Scientist: The target is the RCK C-terminal domain of the Methanocaldococcus jannaschii Trk system potassium uptake protein TrkA homolog: LDLAIVGRGEAEILEFIIPEKAKVVNKKIKELGRPQDYLIIAIYDGDELKIPSGDTELKSGDRVLVLVKKDAADAIRKMFLE

The starting antibody Fv, numbered sequentially along each chain, is: VH: QVQLVQSGAEVKKPGASVKVSCKASGYDFRLYFIHWVRQAPGQGLEWMGRILSLVNFIKYAPRLQDRVTMTRDTSTSTVYMELSSLRSEDTAVYYCARPGNKDKYYWGQGTTVTVSS VL: DVVMTQSPLSLPVTLGQPASISCKSSQSLLVSNGNNFLNWFQQRPGQSPRRLIYWGSGQKSGVPDRFSGSGSGTDFTLKISRVEAEDVGVYYCMQDLVVPDTFGQGTRLEIK

Co-folded model of the target and the binder:
Amino acid sequence: LDLAIVGRGEAEILEFIIPEKAKVVNKKIKELGRPQDYLIIAIYDGDELKIPSGDTELKSGDRVLVLVKKDAADAIRKMFLE
Amino acid sequence: QVQLVQSGAEVKKPGASVKVSCKASGYDFRLYFIHWVRQAPGQGLEWMGRILSLVNFIKYAPRLQDRVTMTRDTSTSTVYMELSSLRSEDTAVYYCARPGNKDKYYWGQGTTVTVSS
Amino acid sequence: DVVMTQSPLSLPVTLGQPASISCKSSQSLLVSNGNNFLNWFQQRPGQSPRRLIYWGSGQKSGVPDRFSGSGSGTDFTLKISRVEAEDVGVYYCMQDLVVPDTFGQGTRLEIK
């Protein structure tokens, strides 16, 4: 994902709170699919910022900010919520 | 020593705009949300919106979204809240706040905005 | 919007006695085991609010032990085990799970 795309209106920022039953719970960021469609910008455990890396595990209740390509937004939303 | 210092009180006429500033210090300004909350005299607290300065990611309360604009100046570690088309009902104390770690939650001192004819 | 309903709205209490404030949300605030996106704030007269309780039951450092939060999902309670004169003020619950963040109406605590 290219940050220059955001400046041209081809991307958007999504915010999620990871549901308890989401498939991504307890997975590392590097284990998720579709790595070309999104970039995790920040993860907040409550109000505590975690800088994301490939080894960062996603937990139920984490607030996650994700930069996504506009045409992938629905798929990425489903990936984090379902 | 996180601090949020707000601009001074304002008196405005209906139909005008007001821009309130909130200067942050003591932490990396870009990395934490700053929220705006207002309180009309004798009333409860109303959330207006929040901004994350790092990527200019902003959410507004739907009731106010047509009249509120939040901006930031990263060089001065300052966020701004501008409310347009002021009405007497907008008379309130306006607070900025930074949610933080579990036991650290910071509020500005408040800015009184009075809207009167 | 998530509606937060506090009761009572006015709470006169005798000094040294316990006080209890209820907060109900129109939807569950529970996201993970034991974590509820529910905060309690205290606002003393003429002051900015301060957070007393985070995540439904977590106590902020520097907050007296007499304050405690309990509950889960949609029903939450703030308790003060022994009310002191400095506790006069308005107490708000607030949810931060769903935008827009929303506050309860406030409970005004007074010493009678």
């Amino acid at each position: 994902l290219d940050l220059a795309i955001v400046g041209r209106g081809e991307a958007e920022i999504l915010e999620f709170i990871i549901p308890e039953k989401a498939k991504v719970v307890n997975k590392k960021i590097k284990e998720l699919g579709r790595p070309q469609d999104y970039l995790i910008i920040a993860i907040y455990d409550g109000d505590e910022l975690k800088i994301p890396s490939g080894d960062t595990e996603l937990k139920s209740g984490d607030r996650v900010l994700v930069l996504v390509k506009k045409d992938a937004a629905d798929a990425i939303r489903k990936m984090f919520l379902e | 020593q996180v601090q949020l210092v707000q601009s001074g009180a304002e008196v405005k006429k209906p139909g005008a705009s007001v821009k309130v500033s909130c200067k942050a210090s003591g932490y990396d300004f870009r990395l934490y949300f700053i929220h705006w909350v207002r309180q009309a005299p004798g009333q409860g607290l109303e959330w207006m919106g929040r901004i994350l300065s790092l990527v200019n990611f902003i959410k507004y309360a739907p009731r106010l979204q047509d009249r509120v604009t939040m901006t930031r100046d990263t060089s001065t570690s300052t966020v701004y809240m501008e409310l347009s088309s002021l009405r007497s009902e907008d008379t309130a104390v306006y607070y900025c706040a930074r949610p933080g770690n579990k036991d650290k939650y910071y509020w500005g001192q408040g800015t009184t905005v009075t809207v009167s004819s | 919007d998530v509606v937060m309903t506090q009761s009572p709205l006015s709470l006169p209490v005798t000094l040294g006695q316990p006080a209890s404030i209820s907060c109900k949300s129109s939807q569950s605030l529970l996201v993970s085991n034991g974590n509820n996106f529910l905060n309690w704030f205290q606002q003393r007269p003429g002051q900015s609010p301060r957070r007393l309780i985070y995540w439904g039951s977590g106590q902020k450092s520097g907050v007296p032990d007499r304050f405690s939060g309990s509950g889960s999902g949609t029903d939450f309670t703030l308790k003060i085990s022994r009310v002191e004169a400095e506790d006069v003020g308005v107490y708000y619950c607030m949810q931060d799970l769903v935008v827009p963040d929303t506050f309860g109406q406030g409970t005004r605590l007074e010493i009678k």

Where do they meet?

Colleague: Every structure and outcome here is predicted, and none is measured. The site lies mostly on target strands. Heavy Phe33, Val55 and Phe57 cover target Ile13, Ile41, Tyr44 and Leu65, while light Phe37 and Leu97 rest on target Ile17. Salt bridges join heavy Arg50 to target Glu15 and light Arg51 to target Asp47.

Scientist: What does heavy F29L + light V31L do?

Colleague: Predicted binding is about unchanged, so the starting design remains the parent, meaning the best so far. Neither residue at heavy 29 holds a target contact. The longer light Leu31 keeps target Gly61 and reaches Ile17, but heavy Phe33 leaves target Leu65.

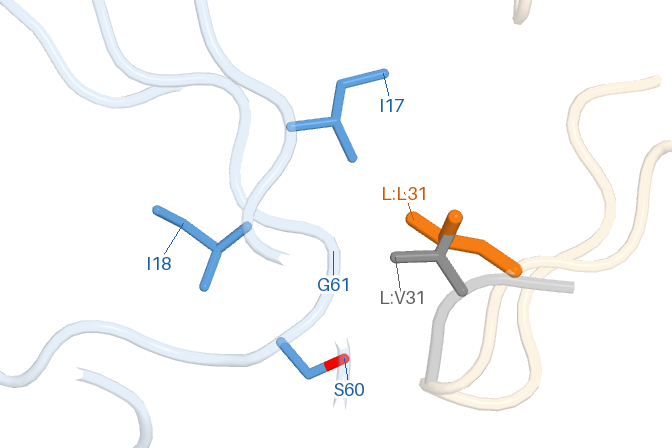
Light V31L near target Ile17 and Gly61, with the old side chain gray, the new orange and target residues blue. In every panel, a dashed line is a polar contact in that particular model; the description keeps to bonds found in a majority of the models.

Scientist: And heavy F57Y + light K60Y?

Colleague: It scores below the parent. Heavy Phe57 lies against target Ile13, Glu15 and Leu65, while light Lys60 has no steady partner. A hydroxyl may suit that largely nonpolar patch poorly, but the variant's placement is uncertain.

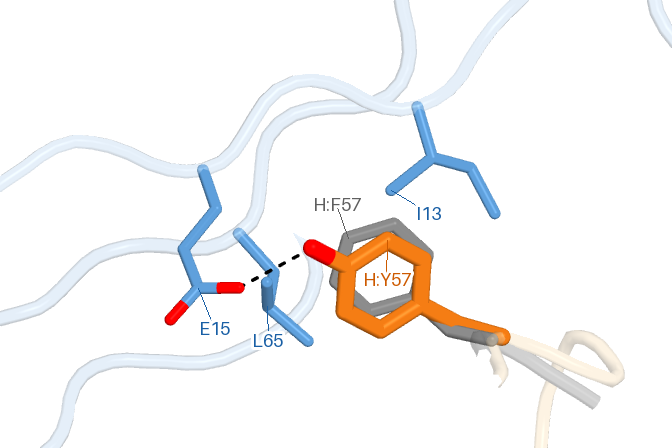
Heavy F57Y with target Ile13, Glu15 and Leu65.

Scientist: Light G56R alone?

Colleague: Predicted binding is weaker. This CDR-L2 glycine has no lasting target contact and the variant has no reliable pose, so contacts cannot explain the drop.

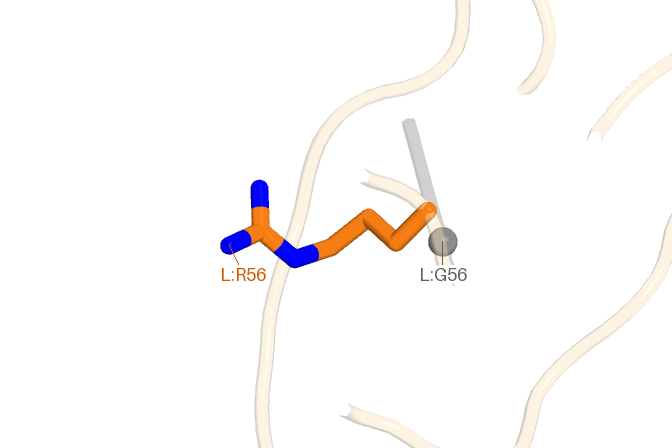
Light G56R, with the old binder overlaid on the new pose and no target residue close enough to draw.

Scientist: How about light V31L + L97G?

Colleague: The pair is predicted to be tolerated. Light Val31 meets target Gly61, and glycine removes the side chain resting on target Ile17. Light Leu97 may therefore be dispensable, though the new geometry is unresolved.

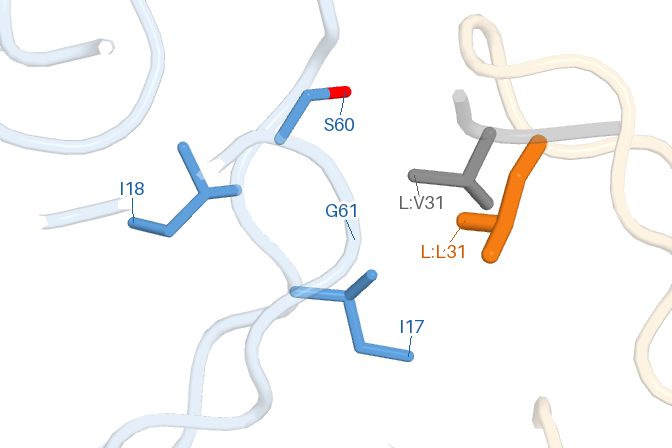
Light V31L beside target Ile17 and Gly61.

Scientist: Heavy L31D + light V31L?

Colleague: It scores about level with the parent. Heavy Leu31 touches target Leu49 and hydrogen-bonds through its backbone to target Tyr44. Aspartate could keep a backbone bond, but the model is too uncertain to say.

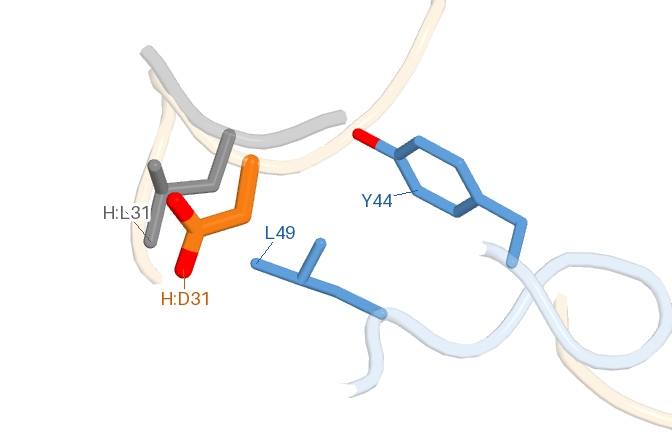
Heavy L31D with target Tyr44 and Leu49.

Scientist: What about light V31D + N33D?

Colleague: This is expected to be a weaker binder. Light Val31 contacts target Gly61, and light Asn33 has no consistent partner. Two more negative charges in CDR-L1 may be unwelcome at an acidic site, although no dependable pose supports that inference.

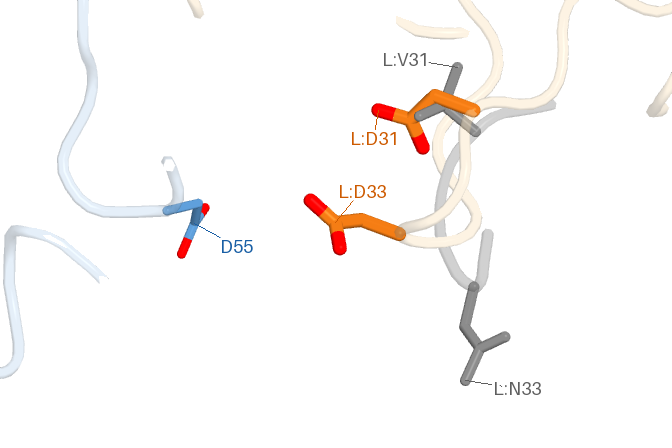
Light V31D + N33D with target Asp55, the old binder overlaid on the new pose.

Scientist: Heavy N101Y, in CDR-H3?

Colleague: It is inferior by the score. The asparagine only grazes target Asp47 and Glu48. A bulky ring may fit poorly there, but its position cannot be assigned.

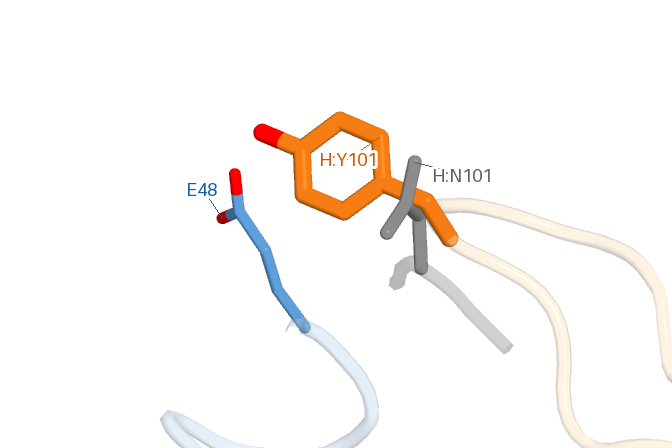
Heavy N101Y beside target Glu48.

Scientist: And light F37L?

Colleague: Predicted binding weakens. Light Phe37 sits against target Ile17, and the smaller leucine may cover that hydrophobic side chain less well. The new arrangement is uncertain.

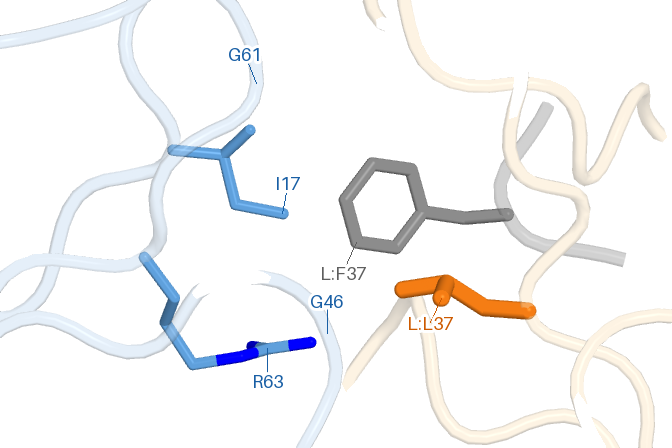
Light F37L with target Ile17, Gly46, Gly61 and Arg63.

Scientist: What happens with heavy G100Y?

Colleague: The replacement is predicted to be advantageous, and this variant becomes the parent. Like glycine, tyrosine only brushes target Asp47 and Glu48, but light Tyr54 gains a hydrogen bond to the target's Asp47 backbone. The benefit may be indirect.

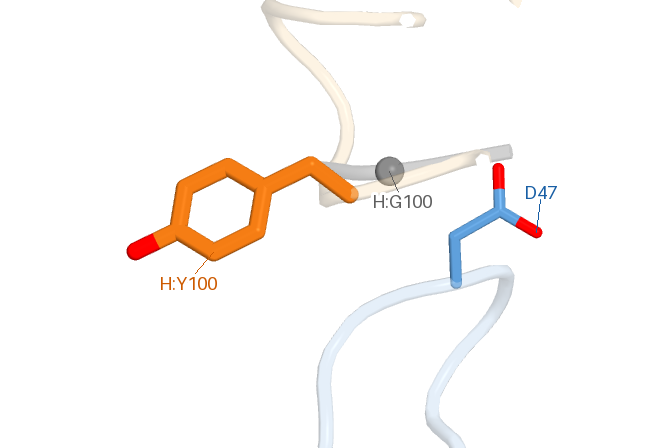
Heavy G100Y beside target Asp47.

Scientist: Heavy L31R + Y32I?

Colleague: The score hardly moves, so the parent stays. Heavy Arg31 keeps target Tyr44 and Leu49, reaches Ile51 and hydrogen-bonds to the Ile41 backbone. However, heavy Ile32 loses the tyrosine's contact with target Leu49, and light Asn33 and Tyr54 lose hydrogen bonds. Gains and losses may cancel.

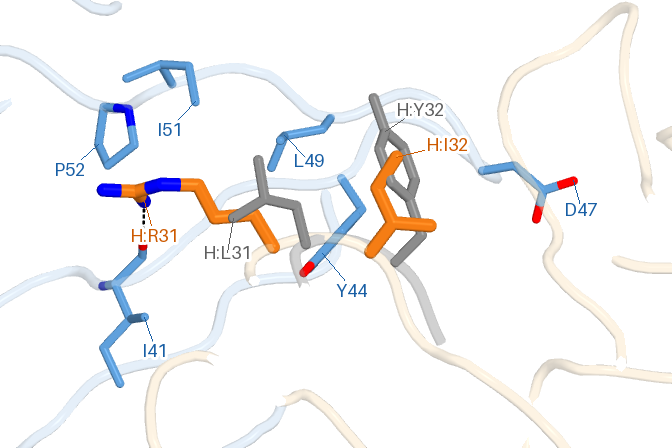
Heavy L31R + Y32I with target Ile41, Tyr44, Leu49 and Ile51.

Scientist: Light N35I + G58N?

Colleague: Predicted binding is far stronger, and both replacements enter the parent. Neither original residue has a steady contact; light Ile35 now skims target Ser60, while light Asn58 still has none. Elsewhere, heavy Lys102 gains a salt bridge to target Asp45 and light Val31 reaches target Ile17, though some other contacts go. The loops may settle differently, but neither replacement can take sole credit.

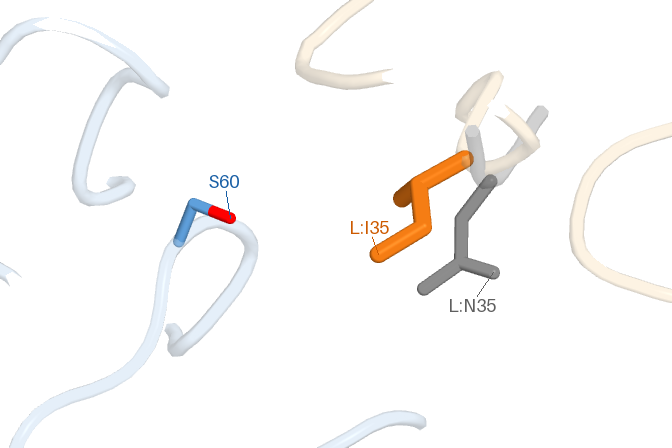
Light N35I beside target Ser60.

Scientist: How does heavy Y100G + N101D fare?

Colleague: It roughly ties the parent by the score and is not kept. Heavy Gly100 and Asp101 only graze target Asp47, and the asparagine's packing against target Glu48 disappears. Heavy Lys102 switches its salt bridge from target Asp45 to Glu48, perhaps compensating.

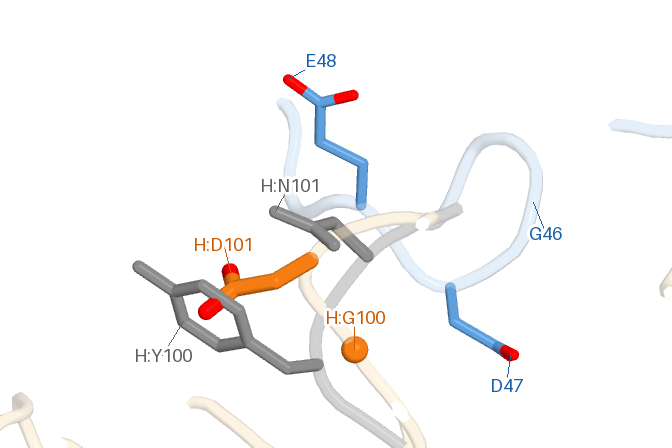
Heavy Y100G + N101D with target Gly46, Asp47 and Glu48.

Scientist: Heavy R50H + light W55Y?

Colleague: That variant scores below the parent. Histidine, shorter and mostly uncharged, loses the salt bridge to target Glu15. Light Tyr55 adds hydrogen bonds to target Asp45 and the Gly46 backbone, but heavy Lys102 loses its bridge too. The lost charge pairs may outweigh the new bonds.

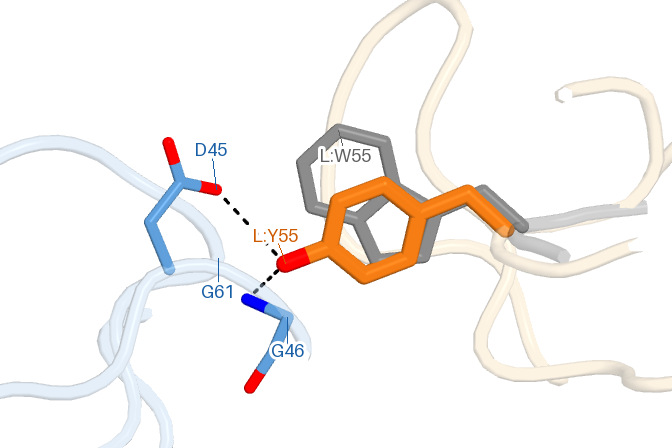
Light W55Y with target Asp45, Gly46 and Gly61.

Scientist: And heavy K102A + light I35H?

Colleague: Together they are predicted to be damaging. Alanine gives up the lysine's packing against target Asp45 and Gly46 and its salt bridge, while light His35 skims target Ser60 as isoleucine does. Light Val31 and Ser32 also lose target Glu20, so either replacement could be responsible.

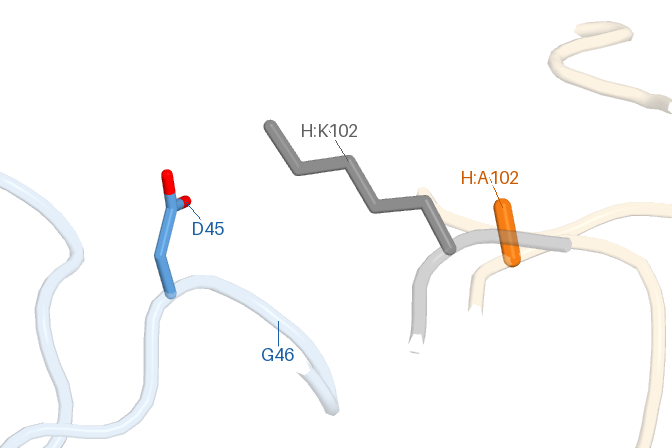
Heavy K102A with target Asp45 and Gly46.

Scientist: Light V31L + N58G?

Colleague: It is expected to be a far weaker binder. Light Leu31 trades target Ile17 and a backbone hydrogen bond with Glu20 for contact with Gly61, and heavy Lys102 loses its bridge. Light 58 has no steady contact either way. Earlier variants containing light V31L score level, which hints that light Asn58 matters indirectly, but they come from a different parent.

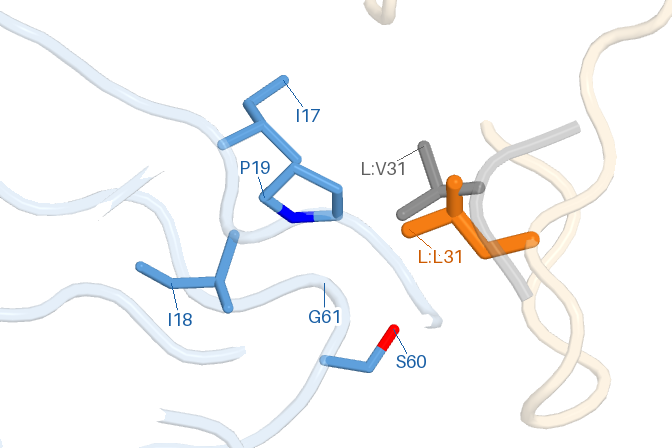
Light V31L near target Ile17, Pro19 and Gly61.

Scientist: What of heavy Y100G + light D96N?

Colleague: Predicted binding is similar, and the parent stands. Light Asn96 keeps the backbone hydrogen bond to target Arg63 and removes a negative charge near target Asp47. Heavy Gly100 still brushes that aspartate, while heavy Asn101 loses target Glu48. Reduced repulsion might offset losing the tyrosine.

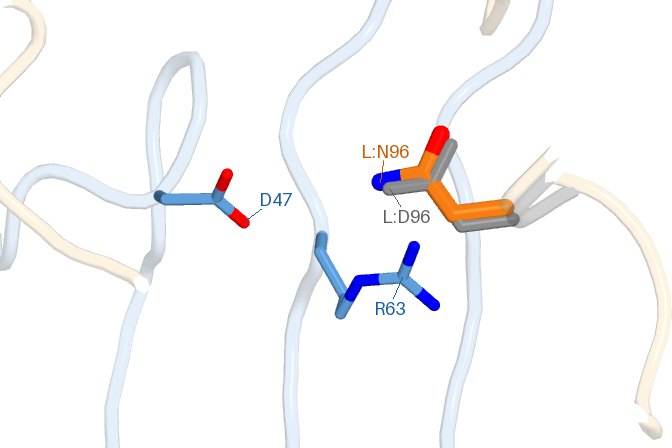
Light D96N with target Asp47 and Arg63.

Scientist: Light N33P + D96N?

Colleague: This variant scores slightly above the parent and replaces it. Light Pro33 rests against target Glu20, which the asparagine scarcely reaches. Light Asn96 again keeps its bond and removes the like-charge pairing, and heavy Leu52 and Val55 gain target Leu65 and Ile41, respectively. Either replacement may contribute.

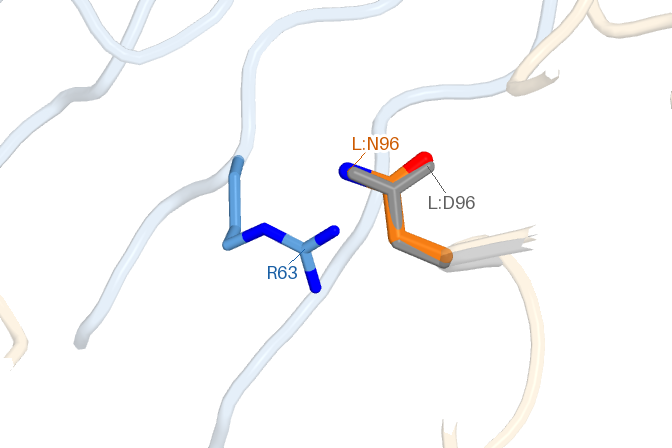
Light D96N beside target Arg63.

Scientist: Heavy N101Y + light W55T?

Colleague: Predicted binding is weaker. Heavy Tyr101 retains contact with target Glu48, but the small light Thr55 loses the tryptophan's coverage of target Asp45 and Gly46. Heavy N101Y also scores lower alone, so the missing ring need not be the whole explanation.

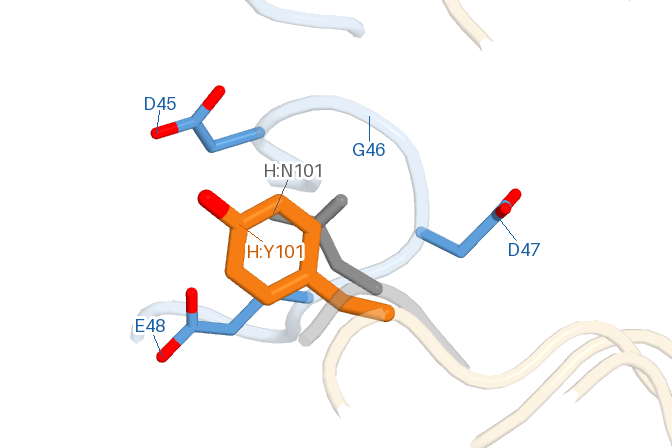
Heavy N101Y with target Asp45, Gly46, Asp47 and Glu48.

Scientist: And heavy Y100Q + K102N?

Colleague: The pair is predicted to be tolerated but is not kept. Heavy Gln100 grazes target Asp47 as tyrosine does. In this parent, heavy Lys102 only brushes target Glu48, so losing that contact may cost little. Heavy Asn101 gains hydrogen bonds to target Glu48 and the Asp47 backbone, while heavy Leu52 and Val55 lose some packing.

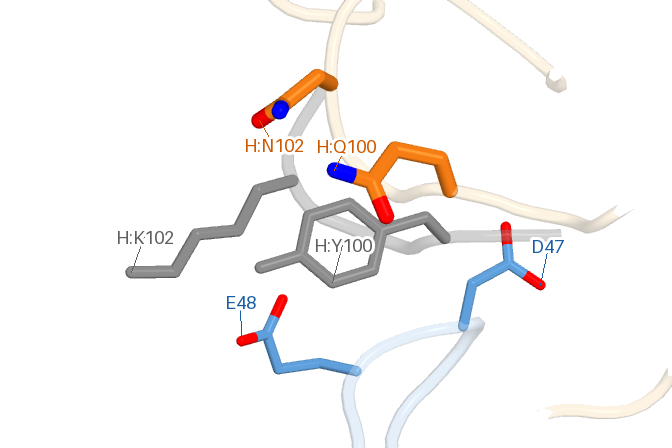
Heavy Y100Q + K102N with target Asp47 and Glu48.

Scientist: Which design comes out best overall?

Colleague: The one carrying heavy G100Y and light N33P + N35I + G58N + D96N. It scores far above the start and has a confidently modelled interface: VH: QVQLVQSGAEVKKPGASVKVSCKASGYDFRLYFIHWVRQAPGQGLEWMGRILSLVNFIKYAPRLQDRVTMTRDTSTSTVYMELSSLRSEDTAVYYCARPYNKDKYYWGQGTTVTVSS VL: DVVMTQSPLSLPVTLGQPASISCKSSQSLLVSPGINFLNWFQQRPGQSPRRLIYWGSNQKSGVPDRFSGSGSGTDFTLKISRVEAEDVGVYYCMQNLVVPDTFGQGTRLEIK

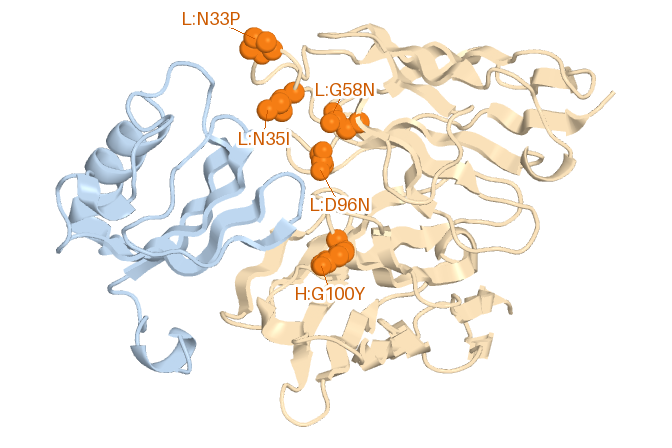
The final complex, with the target pale blue, the binder pale orange and side chains that differ from the start as orange spheres.

Scientist: So what does this target want from a binder?

Colleague: The predictions favor hydrophobic coverage of its strands: heavy Phe33, Leu52, Val55 and Phe57 over target Ile13, Ile41, Tyr44 and Leu65, and light Val31 and aromatic Phe37 on target Ile17. Around these, they favor arginines at heavy 50 and light 51 facing target Glu15 and Asp47, a large ring at light 55 over target Asp45 and Gly46, and a small polar residue at heavy 101. Light Pro33 with a neutral Asn96 adds a little. The largest gain comes with light Ile35 and Asn58 together, which hardly touch the target, whereas heavy Tyr100 can be exchanged in several combinations.

The predictions argue against arginine at light 56, leucine at light 37 and tyrosine at heavy 101, each damaging alone. Paired replacements suggest, less firmly, avoiding extra acids in CDR-L1, a hydroxyl at heavy 57, and the loss of heavy Arg50, light Trp55 or light Asn58.